Mutating a minibinder against a bacterial DUF3850 domain-containing protein

Target, the DUF3850 domain-containing protein: MIHKLKTYPEYFSEVCTGKKSFEIRENDRCFKVGDTLLLQEFLPEEGSYTGRVVERKVSYITDYAQQENYVVMAIV

Starting minibinder: GLAEVEAEFDETTEEIFQLISEALSEDDAAELKEAIYEIKYGSGYFSRKEGKILRKYMSKKQFDRFSSLFIEFFILRIAREAAEEEEEENQ

Predicted complex (target, then binder):
């Protein structure tokens, strides 16, 4: 499955460098291990995409110690 | 199969290159095309500068078309990876 996700610029940059290897999201998309995330850099104050995109794959999912309906995903 | 996916990927890449060439200076277009090749065949990504170039110089219509093509570009990259794995299984 391919999920397109809005990602704020400071987090987007950290994913690109590999420093941020996880995503925490509301699981309204029914994320699964093996799914692909297309992370699209998004400016919330402008309501617009910057045009930067990066691809990651979900390698592990847990809801441990999370708010209801939230998951932590390891991404590679 | 892999040949069909690669042909579609090349076609989409060329459409992106045409749009970039129409919208940007020769130097900026060359920089962005190189970055796209690194994404297509490697692990590259657009820098913040490259994103700003797109937003600054593309019209709204051009940027919307670029955005659609670039998502398709990633879908095709994913499809190529799957097709390559399928060929490895047959060896």
């Amino acid at each position: 499955m391919i999920h397109k996700l809005k990602t704020y610029p400071e987090y987007f940059s950290e994913v690109c460098t590999g420093k941020k290897s996880f995503e925490i999201r509301e699981n309204d998309r029914c994320f699964k291990v093996g799914d692909t995330l297309l992370l699209q850099e998004f400016l919330p104050e402008e309501g617009s995409y910057t045009g930067r995109v990066v691809e990651r794959k979900v390698s592990y999912i847990t809801d441990y110690a999370q708010q209801e309906n939230y998951v932590v995903m390891a991404i590679v | 199969g892999l040949a069909e996916v690669e042909a579609e990927f090349d076609e989409t890449t060329e459409e992106i290159f045409q749009l970039i060439s129409e919208a940007l200076s020769e130097d900026d277009a060359a920089e962005l095309k190189e970055a796209i090749y690194e994404i297509k065949y490697g692990s590259g990504y657009f820098s913040r500068k490259e994103g700003k170039i797109l937003r600054k110089y593309m019209s709204k219509k051009q940027f919307d078309r670029f955005s659609s093509l670039f998502i398709e570009f990633f879908i095709l990259r994913i499809a190529r990876e799957a097709a390559e794995e399928e060929e490895e299984e047959n060896q």

Nothing here was tested at the bench, so every structure and every effect on binding is a computed prediction.

1. The first mutant of the binder is S47T/G51S/I71L. Loop residue S47 makes a backbone hydrogen bond to target R52, G51 grazes target T50 and R52, and I71 packs against target K4 and Q40. The mutant is likely on par with the starting design, which remains the parent sequence. S51 gains a hydrogen bond to the target T50 backbone, but T47 loses the bond to R52 and L71 keeps only Q40. The gains and losses may simply cancel.

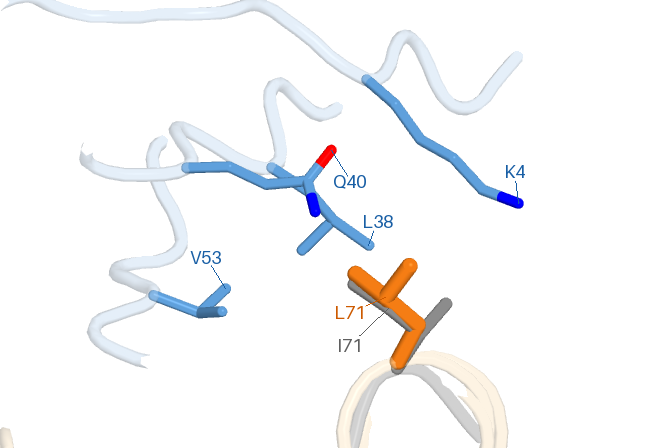
I71L beside target K4, L38, Q40 and V53, with the old side chain in gray, the new one in orange and target residues in blue. In every panel, a dashed line is a polar contact in that particular model; the text goes by what most predictions agree on, which may be fewer bonds.

2. Next is R55V/F74Y/R77M. Binder R55 and R77 form salt bridges with target E46 and E55 respectively, while F74 lies on target L38, V53 and E55. My guess from the prediction is that this combination greatly weakens binding. No reliable complex emerges. Removing both charge pairs could be responsible, as could putting a hydroxyl near the greasy L38 and V53.

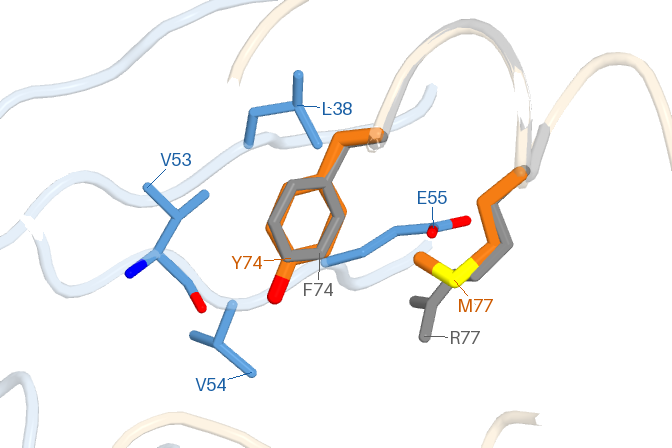
F74Y and R77M overlaid on the parent's pose, near target L38, V53, V54 and E55.

3. In F46M/R48D/F74M, F46 rests on target R52 and makes a backbone hydrogen bond to it. R48 hydrogen-bonds to target S13 but sits near the like-charged R52, and F74 covers target L38, V53 and E55. These mutations boost predicted affinity, and the mutant becomes the parent sequence. M46 keeps the old contacts, D48 forms a salt bridge with target R52 despite lying near target E41, and flexible M74 also reaches target V54. Turning repulsion into attraction is an appealing explanation, though the three mutations cannot be separated.

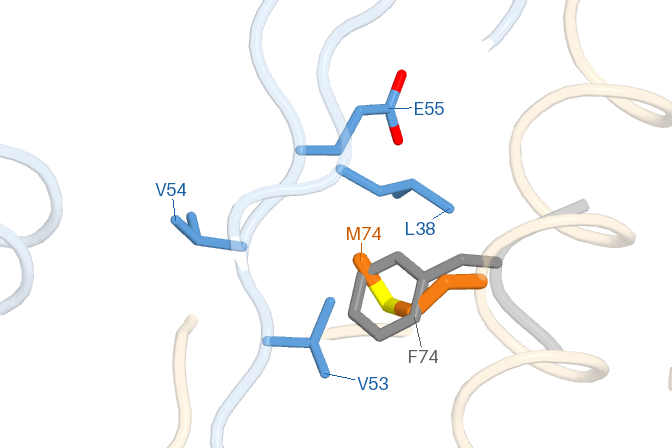
F74M with target L38, V53, V54 and E55.

4. F70H/R77K/E81A changes three residues of the binder's fourth helix. F70 sits on target V53, R77 pairs with target E55, and E81 lies near that same acid. This variant is likely to bind far less avidly than the parent sequence, and it has no dependable docked structure. Lysine keeps the charge and alanine should relieve a repulsion, so I suspect the polar histidine facing valine, although lysine's different reach could also matter.

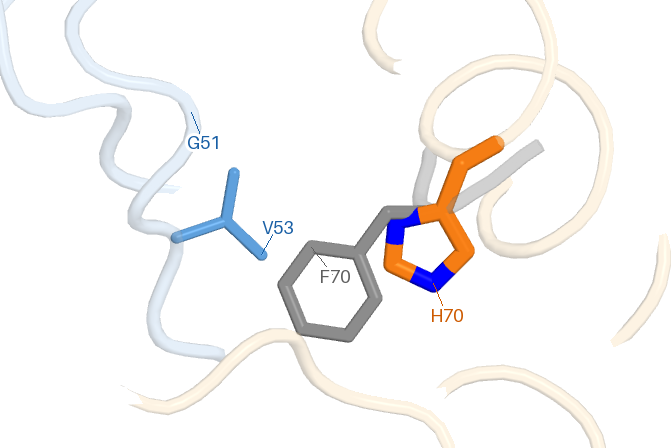
F70H next to target G51 and V53.

5. With Y45R/R55H/R77N, the binder gives up Y45 against target C16, R55 against target T50, and the R77 salt bridge to target E55. As a result, predicted affinity drops sharply, and the model cannot place the binder with confidence. Arginine is probably a poor substitute for a ring lying on cysteine, and neutral asparagine cannot make the salt bridge.

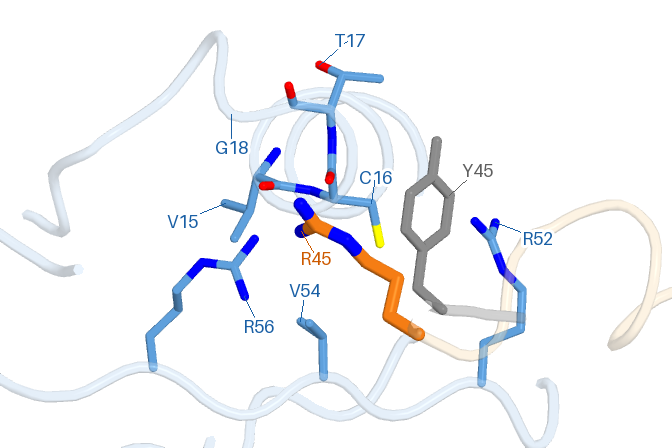
Y45R overlaid on the parent's pose, among target residues including C16, R52, V54 and R56.

6. M46D/M74N/I75Y replaces M46, which leans on target R52, M74, which spans target L38, V53, V54 and E55, and I75, which only brushes target I2, K4 and L38. This is likely a much poorer binder than the parent sequence. There is no trustworthy pose to inspect, but asparagine would put an amide on a hydrophobic patch, and tyrosine may be too bulky beside it.

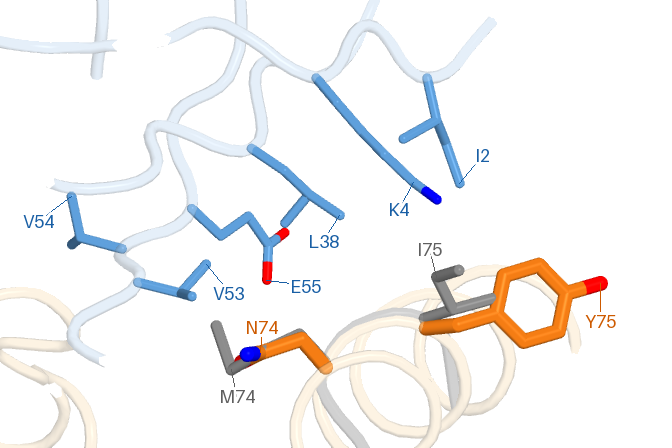
M74N and I75Y overlaid on the parent's pose, with target I2, K4, L38 and V53 among the neighbors.

7. Now take M46L/S47T/F70Y. Binder M46 and S47 both make backbone hydrogen bonds to target R52, and F70 contacts target V53. Going by the model, I expect this to weaken binding a great deal. L46 keeps its hydrogen bond and Y70 still meets V53, but T47 hardly reaches R52 and the binder's D48 loses its salt bridge. S47T was tolerated in mutant 1, so the other mutations, or the combination, may be at fault.

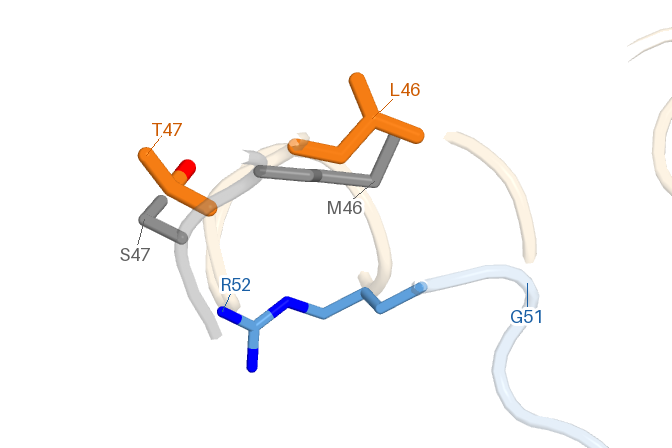
M46L and S47T alongside target G51 and R52.

8. S47A/F63L/M74A shrinks three side chains. S47 bonds through the backbone to target R52, F63 lies over target T50 and G51, and M74 covers the patch around target L38 and V53. The mutations compromise predicted affinity. A47 and L63 barely reach the target, and A74 retains only L38. Binder Y45, F66 and I71 pick up contacts, apparently too little to make up for the lost packing and hydrogen bond.

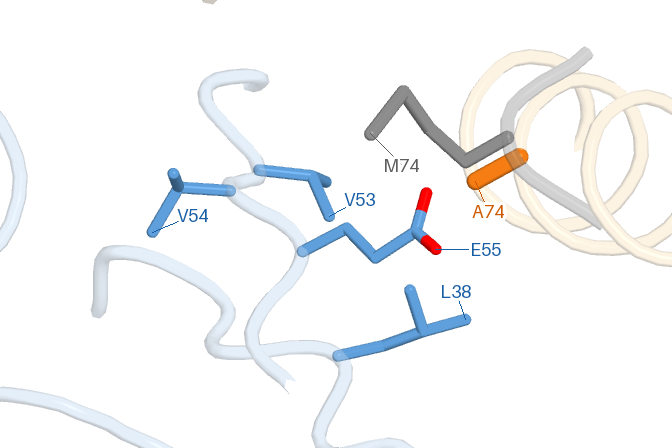
M74A facing target L38, V53, V54 and E55.

9. M46D/S47E/M74I alters the two loop residues bonded to target R52, along with the methionine over target L38 and V53. The variant is likely to bind much less avidly than the parent sequence, with no convincing complex predicted. Acids near an arginine sound attractive, but these hydrogen bonds involve the backbone. Three acids in a row, counting binder D48, might distort the loop, and branched isoleucine may fit poorly at 74.

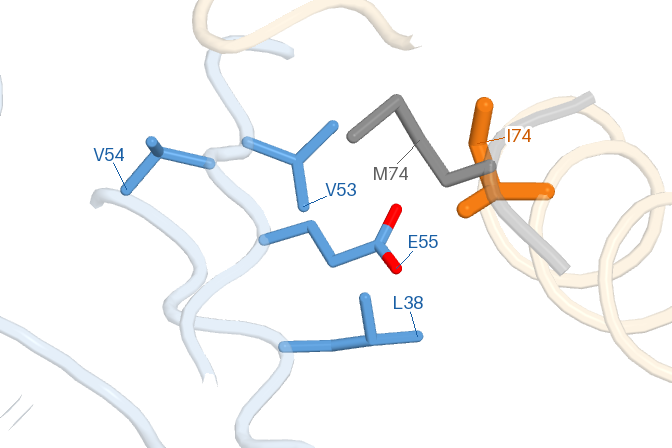
M74I with target L38, V53, V54 and E55.

10. In M46L/K52R/S67V, M46 packs on and hydrogen-bonds to target R52, the binder's own K52 has no lasting target contact, and S67 skims target G51. With these mutations predicted affinity increases, and this becomes the parent sequence. V67 packs against target Y49, L46 keeps the backbone bond, and the binder's new R52 still makes no steady contact. Binder Y45 gains target V54 and a hydrogen bond to the target C16 backbone, while I71 gains target L38. A nonpolar valine against an aromatic ring plausibly helps, though it is not tested alone. Since M46L is acceptable here, F70Y looks more suspect in mutant 7.

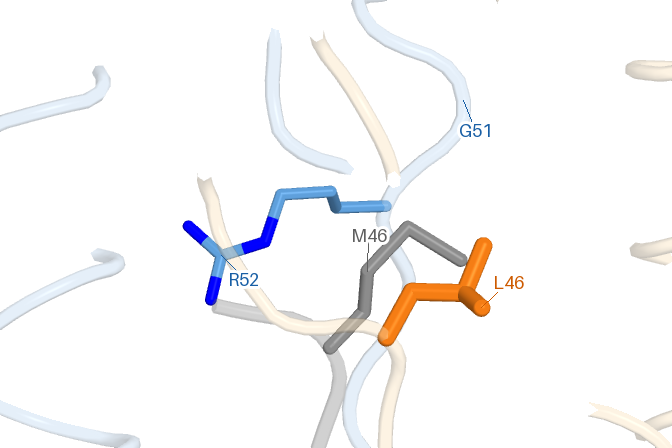
M46L beside target G51 and R52.

11. F70H/I71L/I75V acts on F70 over target V53, I71 against target K4, L38, Q40 and V53, and I75 on target I2. It is likely a far poorer binder than the parent sequence. H70 makes no stable contact, L71 loses L38, and V75 scarcely reaches I2. The binder's Y45 and L46 also lose their hydrogen bonds, which suggests that looser helix packing can unsettle the loop.

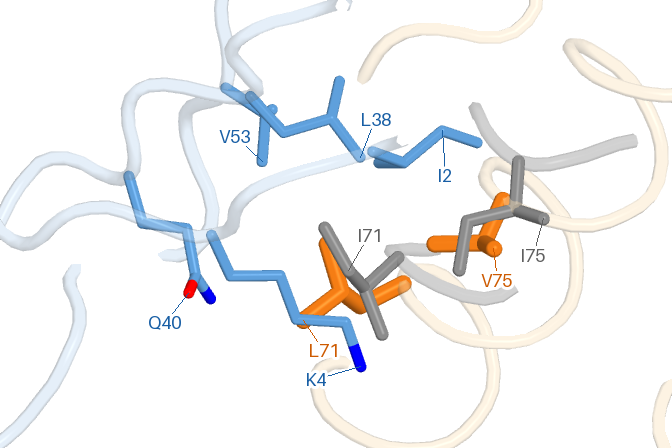
I71L and I75V with target I2, K4, L38, Q40 and V53.

12. D48W/F63T/F70T swaps out the aspartate paired with target R52 and the phenylalanines on target T50 and V53. My reading of the prediction is that binding becomes much weaker. Both threonines still touch those partners, but W48 only grazes R52, and binder I78 loses target T36 and L38. The missing salt bridge is one candidate cause, and small threonines probably bury less surface than the rings did.

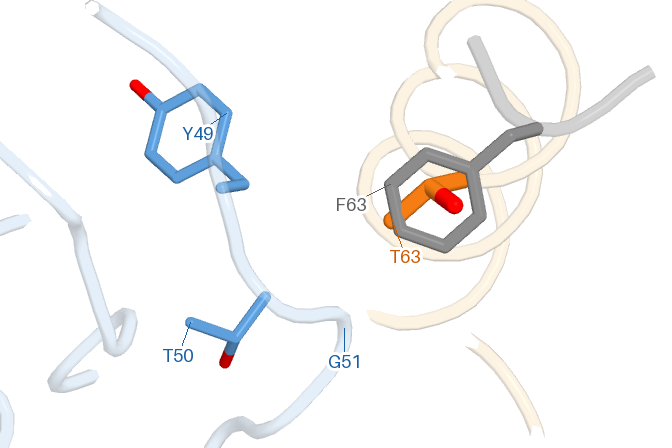
F63T near target Y49, T50 and G51.

13. For R55H/M74V/I75L, the starting contacts are R55 with target T50, M74 with target L38 and V53, and I75 with target I2. The mutations severely compromise modelled affinity. V74 and L75 keep those partners, so their contacts do not explain the drop. H55 loses T50, however, and the binder's Y45 and S47 lose their hydrogen bonds, so the damage may lie around the loop.

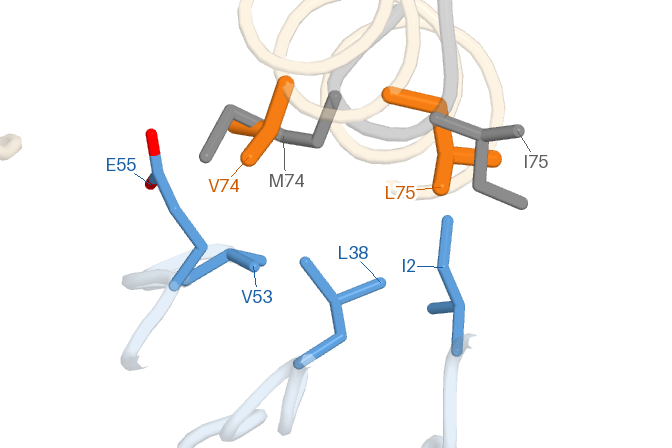
M74V and I75L against target I2, L38, V53 and E55.

14. R55M/F63Q/M74L changes both binder residues that rest on target T50, plus the methionine on target L38 and V53. This variant is expected to bind far less avidly than the parent sequence. No credible binding mode is found. Leucine is a fairly conservative swap, so losing both the arginine and the aromatic ring around T50 may matter more.

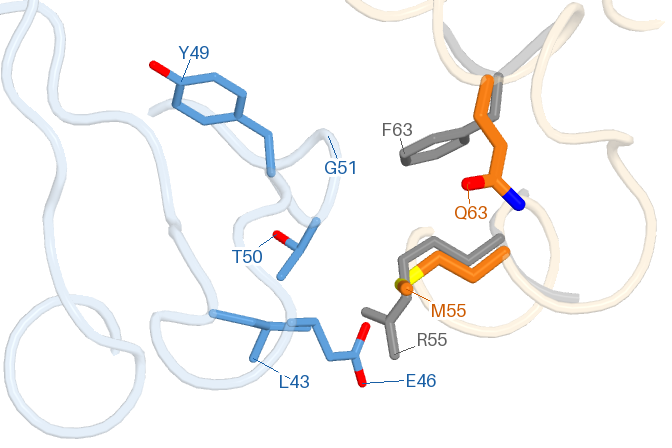
R55M and F63Q overlaid on the parent's pose, near target L43, E46, Y49, T50 and G51.

15. In F63M/R77H/I78M, F63 touches target T50, R77 pairs with target E55, and I78 nestles against target I2, T36, L38 and E55. As a result of these mutations, computed affinity decreases. M78 keeps all of isoleucine's partners, but M63 makes only glancing contact, and binder I71 and M74 slip off target L38. H77 has no steady partner, as might be expected of a shorter, mostly neutral side chain.

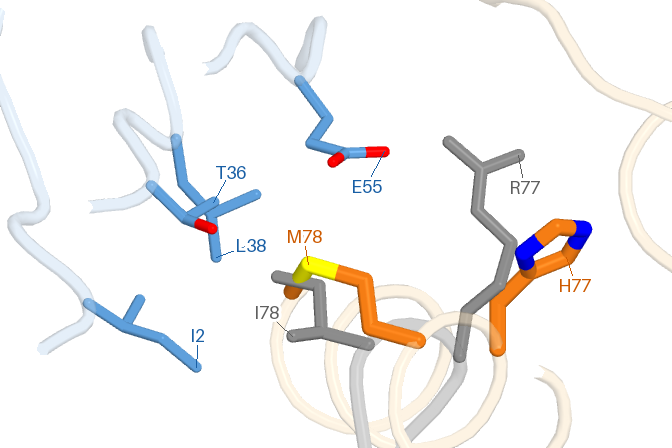
I78M and R77H with target I2, T36, L38 and E55.

16. F63A/F66Y/I71L involves F63 on target T50, F66 at the fringe near target G51, and I71 against target K4, L38, Q40 and V53. The mutant is likely a much poorer binder than the parent sequence, and its placement on the target is uncertain. I71L was tolerated in mutant 1, so I lean toward the gap left by alanine at 63, without ruling out the new hydroxyl at 66.

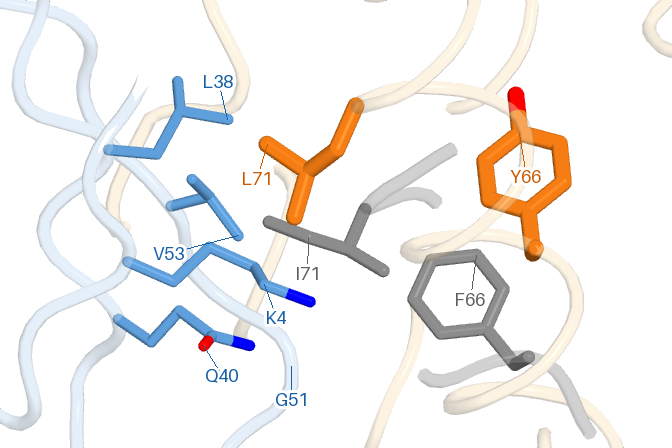
I71L and F66Y overlaid on the parent's pose, with target K4, L38, Q40, G51 and V53.

17. Next comes Y45K/V67A/E81N. Y45 packs on target C16 and V54 and hydrogen-bonds to the C16 backbone, V67 meets target Y49, and E81 sits near the like-charged target E55. My guess, following the model, is that binding weakens drastically. The binder finds no reliable pose. Any benefit from neutralizing E81 is presumably outweighed by losing the tyrosine ring and trimming the valine.

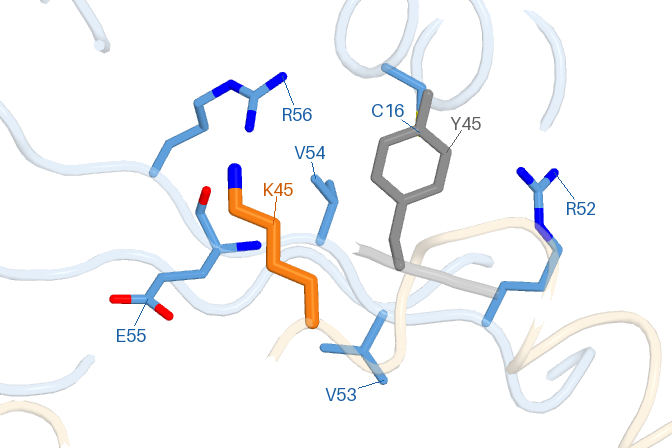
Y45K overlaid on the parent's pose, near target C16, R52, V54 and R56.

18. Y45G/F70Q/M74F replaces the tyrosine on target C16 and V54, the phenylalanine on target V53, and the methionine on target L38 and V53. These mutations cut predicted affinity heavily, leaving no well-defined complex. The starting design docks with F74, so the likelier causes are the missing side chain at 45 and the polar one at 70.

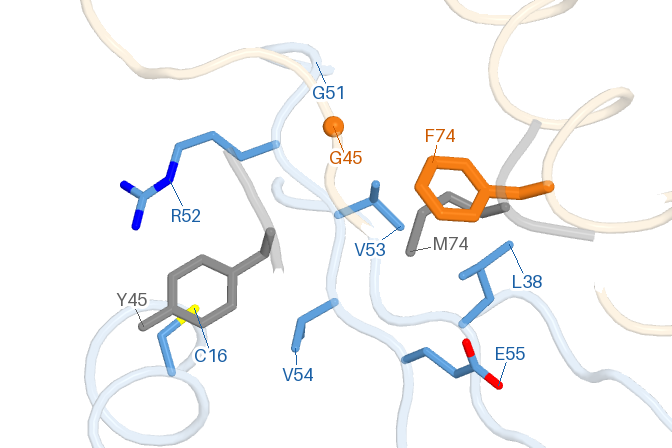
M74F and Y45G, with target residues including C16, L38, V53 and V54.

19. In S47E/F63M/R77I, S47 has its backbone bond to target R52, F63 rests on target T50, and R77 bridges to target E55. The variant is likely to bind much less avidly than the parent sequence. All three new residues barely meet their partners, and binder Y45 loses its hydrogen bond to target C16. The losses are spread along the interface and probably add up.

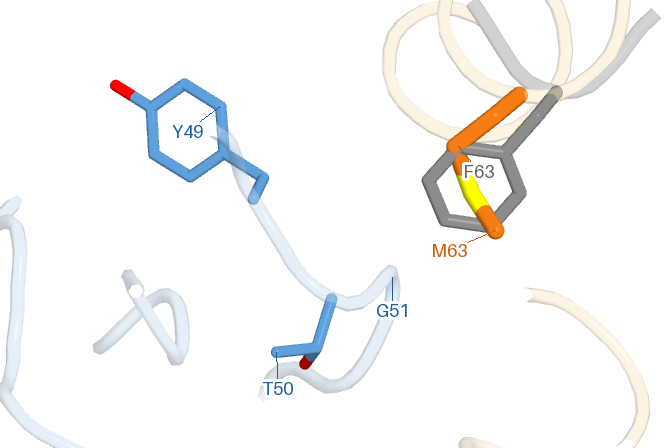
F63M beside target Y49, T50 and G51.

The best predicted binder is mutant 10, which carries F46L/R48D/K52R/S67V/F74M relative to the start and has a confidently modelled interface.

Its sequence: GLAEVEAEFDETTEEIFQLISEALSEDDAAELKEAIYEIKYGSGYLSDKEGRILRKYMSKKQFDRFVSLFIEFMILRIAREAAEEEEEENQ

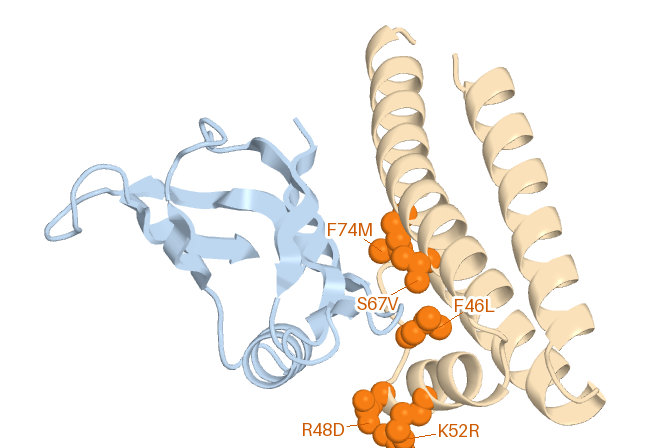
The whole final complex, with the target in pale blue, the binder in pale orange and side chains that differ from the start as orange spheres.

The predictions favor a binder that lays a hydrophobic helix face across the target's strands. That means F70 on target V53, I71 and M74 on target L38 and V53, and I75 and I78 toward target I2. Further along the helix, V67 meets target Y49 and F63 meets target T50, where binder R55 also rests. In the binder's loop, they favor tyrosine at 45 against target C16 and V54, with leucine or methionine at 46 and serine at 47 supporting backbone hydrogen bonds to target R52. Complementary charges complete the interface, with D48 opposite target R52 and R77 opposite target E55.

The predictions argue against polar replacements at 70 or 74, smaller side chains at 63, acids at 46 or 47, and giving up Y45, R55 or R77. Mutants that remove the apparent repulsion at E81 also fare badly, though each alters other contacts too. Because mutations always come in groups, these preferences are inferred from recurring patterns, and no single residue's contribution is established.